Target, the UPF0342 protein STH1710 from Bacillota: MYDHAHSLARALKESQEYKSFQAAREKIKGKPAAEQMIADFHKRQMELQAEVLQGKELTQEQKEGLERLYNVLIQDLDIRDYLMAEQRLGTLLSDVYKIIGEAVDVDLPFTK

Starting nanobody (VHH): EVQLVESGGGLVQAGGSLRLSCVASGISIDFFTSAWYRQPPGNERDWVATILGGITVYADSVKGRFTVSRDNAKNTLYLQMNSLEPEDTATYYCWDYLFNIWGQGTLVTVSS

Backbone model:
């Protein structure tokens, strides 16, 4: 079992998604303002996602506020590339978790 | 519950066109930053296109043939697929990045 887990970890590190994410992260490394803006965006995004998971209807102000924050971020091409690379790596990881959950017949709640 | 529902898939001959739709259910969202992915039979899920606020970005394999758009009044994300090729055969998924919601997929089969 653990030999296969290590092989999976190596395959993930060799993936184009991971390599693209590392390259994009290097471009924003040393830009503390960019890193803070990304962190603030993710915090706001997680808060609203939690409300959606609870079945709450978001207000137009909440939706537009998150959209405005995102629009500011993507004006910087390095931040845009980072967010796109992060999205694609996140999708790969979610797909891996879903494959595992389906194989052992367990519903993994974070793969929905 | 909160989900995305794709429609418009089907069988089409090479050179043909299809328009896919993606509608949010259980929540109203604007598809402000959203993506299309596809999974060819027996293969990994591939990124197709992303809408990022006011811009769209495409995978090289679909650039010039596929167009993403949205209609906020209808709470719908679209993928217009033109000049379809057999290698476009896949299950197509929509995904909303801001709220991390996936659709169930719609099958597109492109025959020779």
């Amino acid at each position: 079992m653990y030999d296969h887990a290590h092989s999976l970890a190596r395959a993930l590190k060799e993936s184009q998604e991971y390599k693209s994410f590392q390259a994009a992260r290097e471009k924003i490394k040393g830009k503390p303002a960019a890193e803070q803006m990304i962190a603030d965006f993710h915090k706001r995004q997680m808060e609203l996602q939690a409300e959606v998971l609870q079945g709450k209807e978001l207000t137009q102000e909440q939706k537009e506020g998150l959209e405005r924050l995102y629009n500011v971020l993507i004006q910087d091409l390095d931040i845009r590339d980072y967010l796109m690379a992060e999205q694609r790596l996140g999708t790969l990881l979610s797909d891996v978790y879903k494959i595992i959950g389906e194989a052992v017949d367990v519903d993994l709640p974070f793969t929905k | 519950e909160v989900q995305l529902v794709e429609s418009g898939g089907g069988l089409v001959q090479a050179g043909g066109s299809l328009r896919l739709s993606c509608v949010a259910s259980g929540i109203s969202i604007d598809f402000f930053t959203s993506a299309w992915y596809r999974q060819p039979p027996g293969n990994e899920r591939d990124w197709v296109a992303t809408i990022l606020g006011g811009i769209t970005v495409y995978a090289d394999s679909v650039k010039g043939r596929f167009t993403v758009s949205r209609d906020n009044a209808k709470n719908t994300l679209y993928l217009q697929m033109n000049s379809l090729e057999p290698e476009d055969t896949a299950t197509y998924y929509c995904w909303d990045y801001l709220f991390n919601i996936w659709g169930q997929g719609t099958l597109v089969t492109v025959s020779s």

The site was a largely helical surface. In the starting model, CDR1 lay near target E67 and Y70, CDR2 near M84, and CDR3 near Q45 and Q49, while the framework reached T91 and D95. Numbering is sequential along each chain, rather than by an antibody scheme.

All structures and outcomes here were computed, and none was measured in an experiment. Each mutant was built on the baseline, the best design up to that point, and compared with it. Mutations are always in the nanobody, and the residues they contact are the target's.

## Mutant 1: T33N

T33N replaced a CDR1 threonine that lay against target Y70 and hydrogen-bonded to it. Predicted affinity increased, and this became the baseline. N33 stayed against Y70 but bonded to Q87 instead, while nanobody D30 gained a salt bridge to target K63. The longer amide probably suited the reach to Q87.

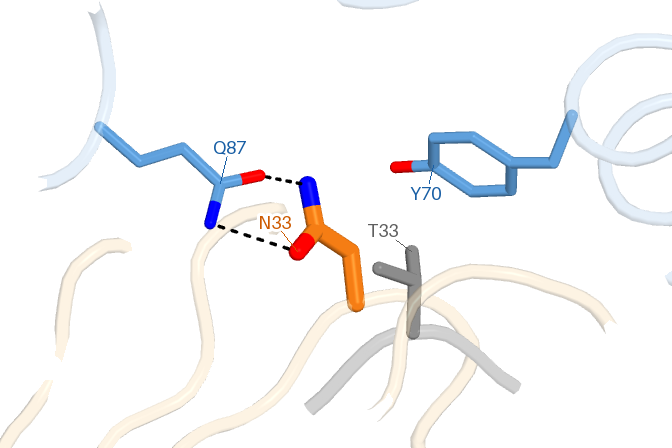
T33N beside target Y70 and Q87, with the old side chain gray, the new one orange and target residues blue. Only one of the repeated predictions is pictured each time, with dashes for its possible hydrogen bonds; the text follows the consensus of the predictions, so the two can differ.

## Mutant 2: I27F, D30E

Both mutations fell in CDR1, where I27 touched target E57 and D30 paired with K63 near the like-charged E67. Predicted affinity decreased sharply, and no reliable binding mode emerged. The ring may have crowded the loop, or the longer acid may have approached E67, but the two effects could not be separated.

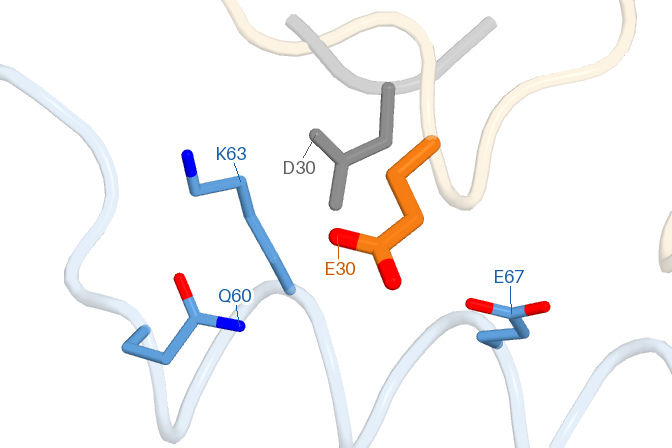
D30E, overlaid on the baseline pose, with target Q60, K63 and E67.

## Mutant 3: L98Y

L98Y enlarged a CDR3 leucine that touched target L66 and made a backbone hydrogen bond to Q49. The change was expected to reduce affinity. Tyrosine kept those interactions and added Q45, L48 and L58, although the D30 salt bridge disappeared. Accommodating the ring may have disturbed the fit elsewhere, despite the wider contact.

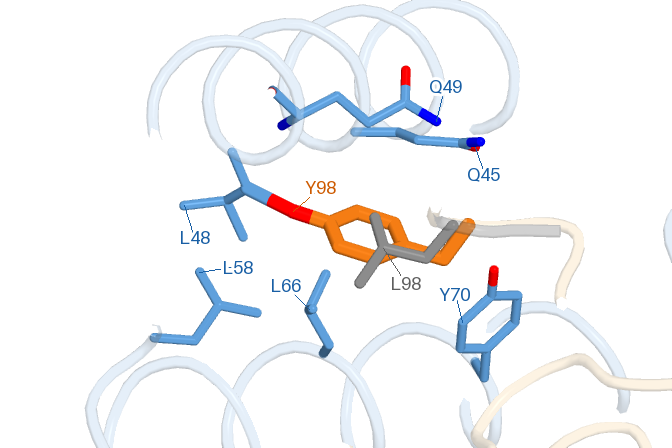
L98Y among target Q45, L48, Q49, L58 and L66.

## Mutant 4: F32A, G54S

F32A trimmed a CDR1 ring lying against target L66, E67 and Y70, while G54S added a hydroxyl where the CDR2 backbone bonded to N71. Together they increased predicted affinity, and both were carried forward. A32 still touched E67 and Y70, and S54 added a side-chain hydrogen bond to N71. Relief of crowding, the new bond, or both could have been responsible.

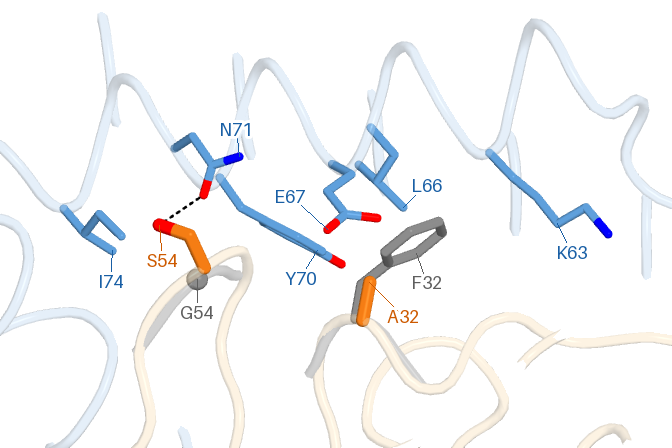
F32A and G54S near target L66, E67, Y70 and N71.

## Mutant 5: G53N, L98E

G53N altered a CDR2 glycine that grazed target E67, Y70 and N71, and L98E replaced the leucine touching L66 and bonded to Q49. The pair was expected to reduce affinity greatly, and the complex could not be placed with confidence. Putting a carboxylate among target leucines was probably costly, and position 53 may have lacked room for a side chain.

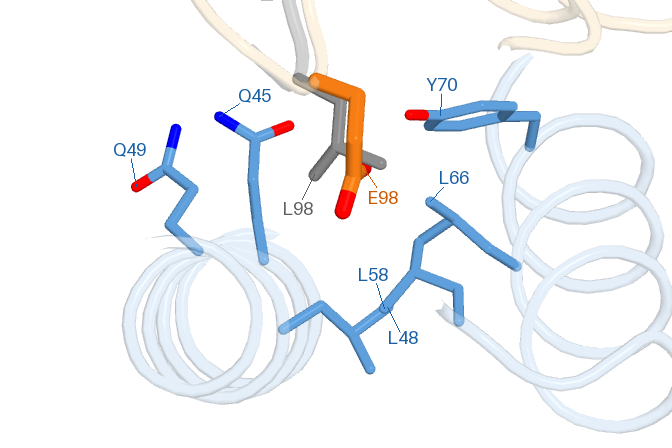
L98E, overlaid on the baseline pose, with target L48, Q49, L58 and L66.

## Mutant 6: A32F, Y97S

A32F restored the ring where alanine touched target E67 and Y70, and Y97S removed a CDR3 ring resting on Q87. Predicted affinity decreased. The nanobody shifted, moving F32 toward target L48, V52 and L58, while S97 only brushed Q49. Added bulk in one loop and lost support in the other may have favored this rearrangement.

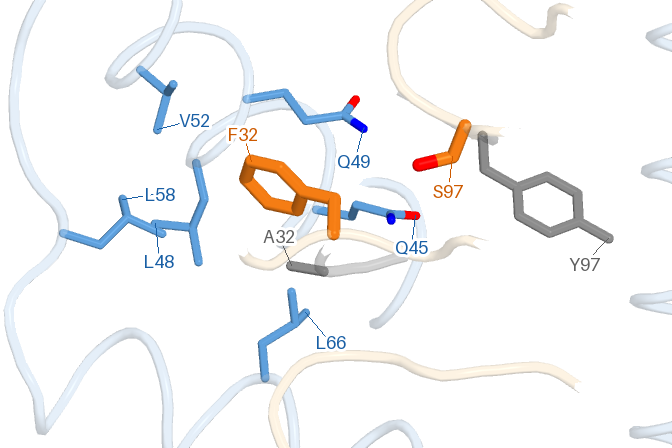
A32F and Y97S with target L48, Q49, V52 and L58, the earlier nanobody overlaid on the new pose.

## Mutant 7: I55V, Y97F, F99L, N100R

In CDR2, I55V shortened a residue touching target I74 and R80. In CDR3, Y97F, F99L and N100R changed residues that met Q87, met V52 and skimmed Q49, respectively. The combination was expected to enhance affinity and became the baseline.

V55 kept its partners, F97 added a backbone bond to Q49, L99 eased away from V52, and R100 reached F110. Nanobody L52 also gained target L83 and M84. Arginine can lie favorably against an aromatic ring, but no single mutation could be credited.

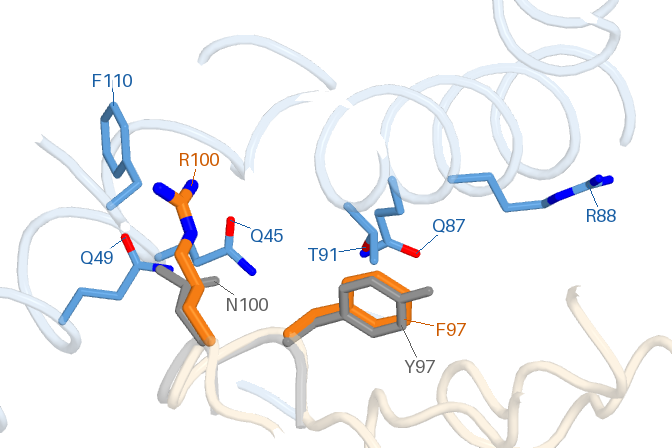
Y97F and N100R near target Q49, Q87 and F110.

## Mutant 8: L52K

L52K introduced a charge at the CDR2 leucine nestled among target Y70, I74, L83 and M84. A large decrease in predicted affinity followed, with no dependable model of the complex. This nonpolar patch probably offered nothing to repay stripping water from a lysine.

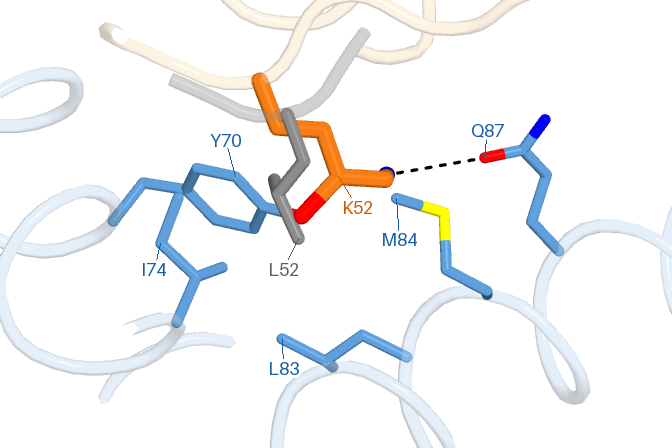
L52K beside target Y70, I74, L83 and M84.

## Mutant 9: N33W, G53F, F97Q, R100T

N33W and G53F placed rings at residues beside target Y70, the former also bonded to Q87. F97Q and R100T replaced side chains contacting Q87 and F110. Predicted affinity decreased steeply, and the binding mode became uncertain. Crowding around Y70 was plausible, as was the loss of CDR3 packing.

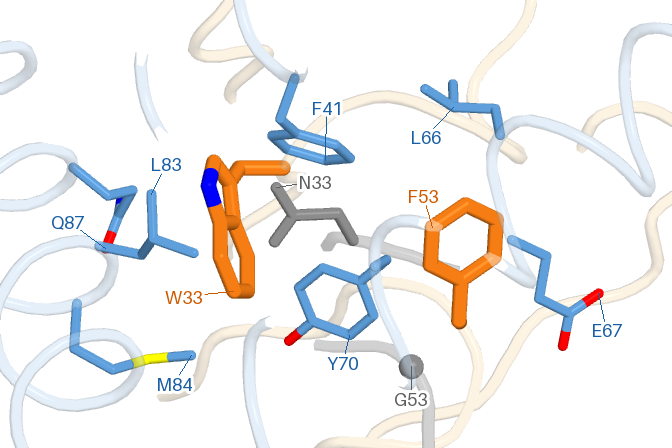
N33W and G53F near target E67, Y70, M84 and Q87.

## Mutant 10: W95V, L98Y

W95V removed a CDR3 indole that lay against target T91 and hydrogen-bonded to it, while L98Y enlarged the leucine now touching L48 and Q49. These mutations were expected to reduce affinity severely. Y98 spread across more of the target, but V95 made no consistent contact, and framework W102 lost target D95. Since L98Y alone had cost less on an earlier baseline, losing the tryptophan probably added to the penalty.

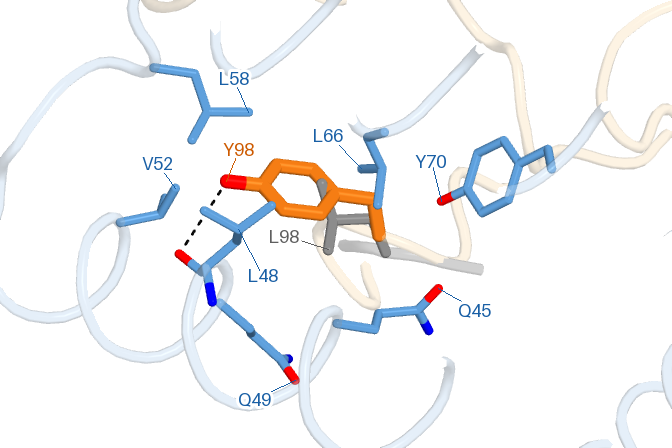
L98Y among target L48, Q49, V52, L58 and L66.

## Mutant 11: A32F, S54T, L98F, R100G

A32F and L98F added rings at residues touching target E67 and Y70, and L48 and Q49, respectively. S54T altered the serine bonded to N71, and R100G removed the side chain against F110. Predicted affinity decreased. Both rings found extra partners, but the side-chain bond to N71 and the F110 contact vanished, and nanobody L52 lost target I74 and L83. These losses may have outweighed the added packing.

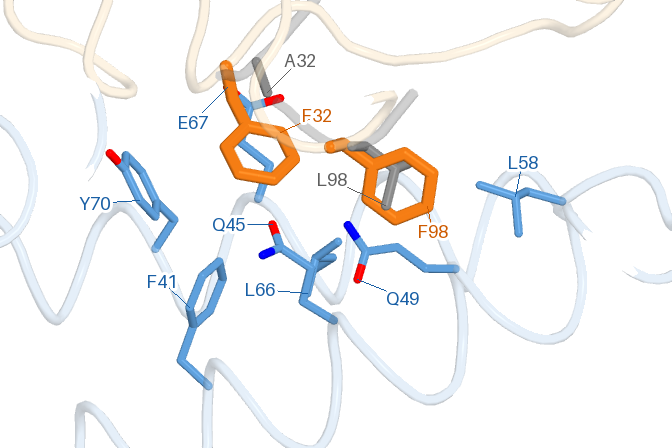
L98F and A32F near target F41, Q49, L58, L66 and Y70.

## Mutant 12: I27L, T50P, L98A, L99G

I27L and T50P changed residues contacting target V52 and M84. L98A and L99G shortened the leucine against L48 and Q49 and its neighbor, which grazed V52. The set was expected to reduce affinity markedly and gave no trustworthy pose. Proline may have distorted the strand at CDR2, while CDR3 gave up nonpolar surface.

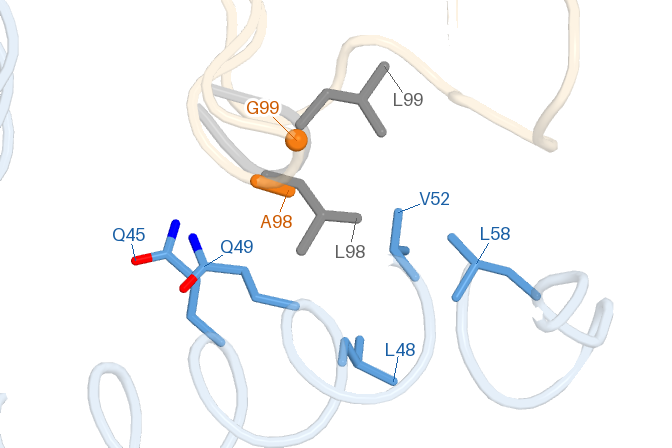
L98A and L99G, overlaid on the baseline pose, with target L48, Q49 and V52.

## Mutant 13: L52I, V55I

L52I moved the branch point of the leucine touching target Y70, I74, L83 and M84, and V55I lengthened the valine against I74 and R80. Predicted affinity was essentially unchanged, so the baseline stayed. I52 kept only Y70 and I74, and I55 kept the valine's partners. This region apparently tolerated modest changes of aliphatic shape.

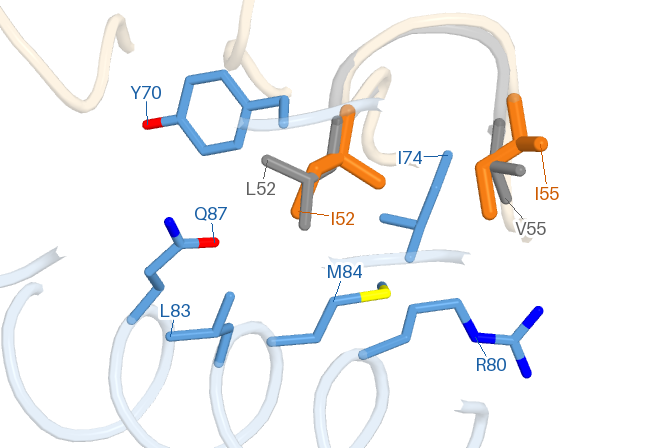
L52I and V55I beside target Y70, I74, R80, L83 and M84.

## Mutant 14: F97Y

F97Y returned a hydroxyl to the ring resting on target Q87, at a residue whose backbone bonded to Q49. It was expected to leave affinity about the same and was not adopted. Both interactions persisted, suggesting that the hydroxyl mattered little and that Y97F had contributed little to mutant 7.

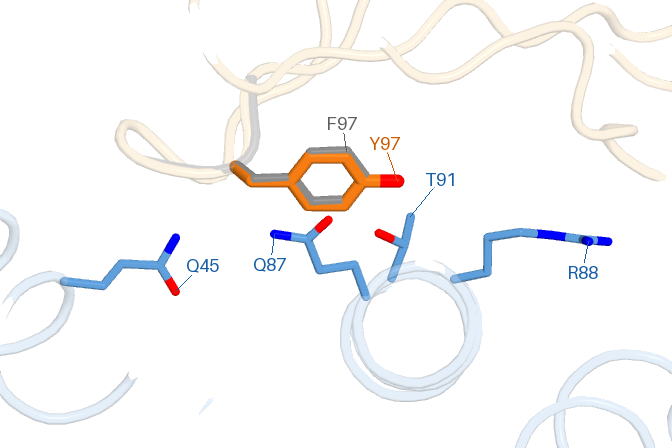
F97Y near target Q45, Q87, R88 and T91.

## Mutant 15: A32L, L52G, L98G, R100N

A32L enlarged the alanine beside target E67 and Y70. L52G, L98G and R100N took away side chains contacting the I74 patch, L48 and F110, respectively. Predicted affinity decreased drastically, leaving no credible pose. Removing nonpolar contacts from two loops at once was a likely cause.

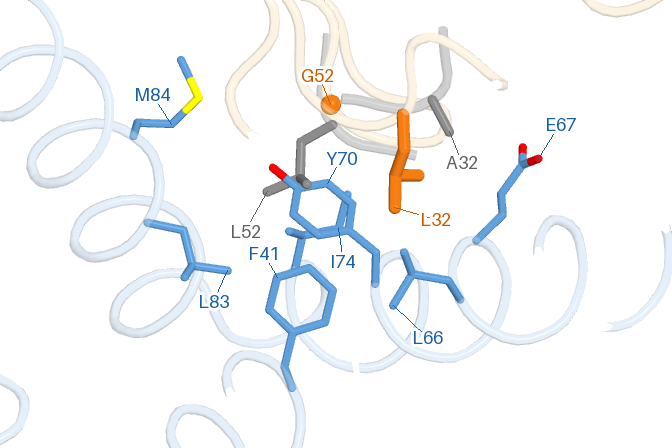
A32L and L52G near target E67, Y70, I74, L83 and M84.

## Mutant 16: L52Y, R100W

L52Y and R100W put aromatics in place of the leucine on the target's I74 patch and the arginine against F110. The exchange was expected to reduce affinity. Y52 bonded to Q87 and the M84 backbone, and W100 added G90 and S94. However, Y52 did not touch L83, and nanobody T50 lost target M84. The larger rings may have fitted less snugly, though the contacts did not clearly explain the result.

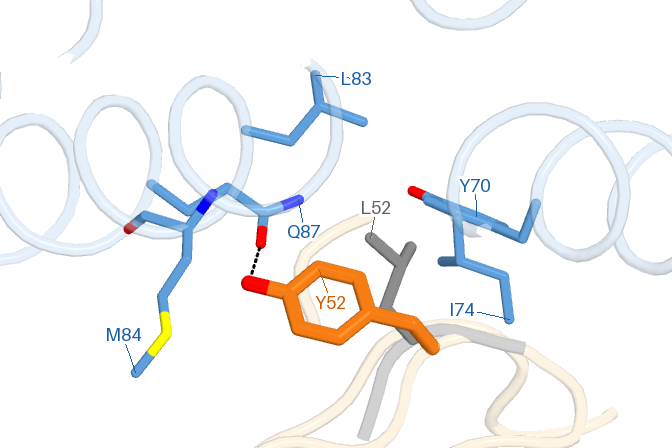
L52Y beside target Y70, I74, L83, M84 and Q87.

## Mutant 17: L99K

L99K charged a CDR3 position that made only glancing contact with target V52. Predicted affinity decreased dramatically, and no convincing complex formed in the model. So light a contact did not account for this. Lysine may have been poorly hydrated there or changed the loop's shape.

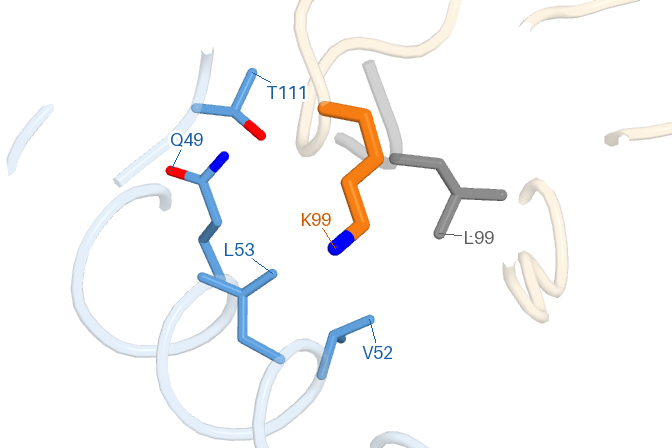
L99K near target Q49, V52, L53 and T111.

## Mutant 18: L98Q, R100S

L98Q and R100S substituted neutral polar residues for those touching target L48 and Q49, and F110, respectively. The result was a decrease in predicted affinity. Q98 bonded to Q45 and S100 to Q49, but the old packing disappeared, as did the bonds from nanobody W95 and F97. The new hydrogen bonds apparently did not compensate.

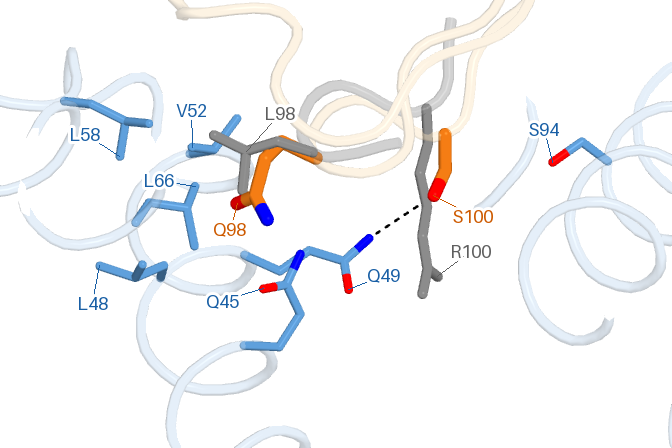
L98Q and R100S near target Q45, L48, Q49 and S94.

## What the predictions favored

Mutant 7 was the best design overall. It carried F32A, T33N, G54S, I55V, Y97F, F99L and N100R, with a confidently modelled interface and a large increase in predicted affinity over the start.

Final sequence: EVQLVESGGGLVQAGGSLRLSCVASGISIDFANSAWYRQPPGNERDWVATILGSVTVYADSVKGRFTVSRDNAKNTLYLQMNSLEPEDTATYYCWDFLLRIWGQGTLVTVSS

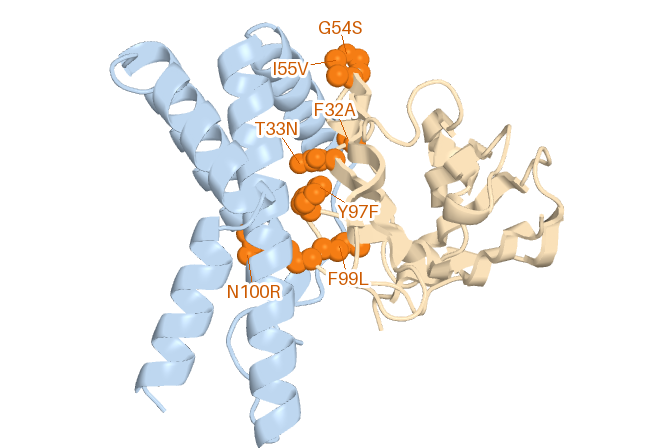
The final complex, with the target pale blue, the nanobody pale orange and side chains differing from the start as orange spheres.

The predictions favored medium-sized aliphatic side chains on the target's nonpolar patches: leucine or isoleucine at nanobody position 52 against Y70 and I74, valine or isoleucine at 55, and leucine at 98 against L48. Compact polar residues suited the hydrogen-bonding sites, with N33 facing target Q87 and S54 facing N71, alongside a small residue at 32. Elsewhere, the best model used phenylalanine at 97 against Q87, where tyrosine served equally, W95 against T91, and R100 against F110. Framework R45 and R70 formed salt bridges with target D95 and E67.

The clearest changes to avoid were lysine at 52 or 99 and tyrosine at 98, each tested alone. Bulk at 32, 33 or 53 and the loss of W95 or the ring at 97 also accompanied lower predicted affinity, though only in combinations. Overall, the predictions favored a close fit over larger side chains that simply touched more of the target.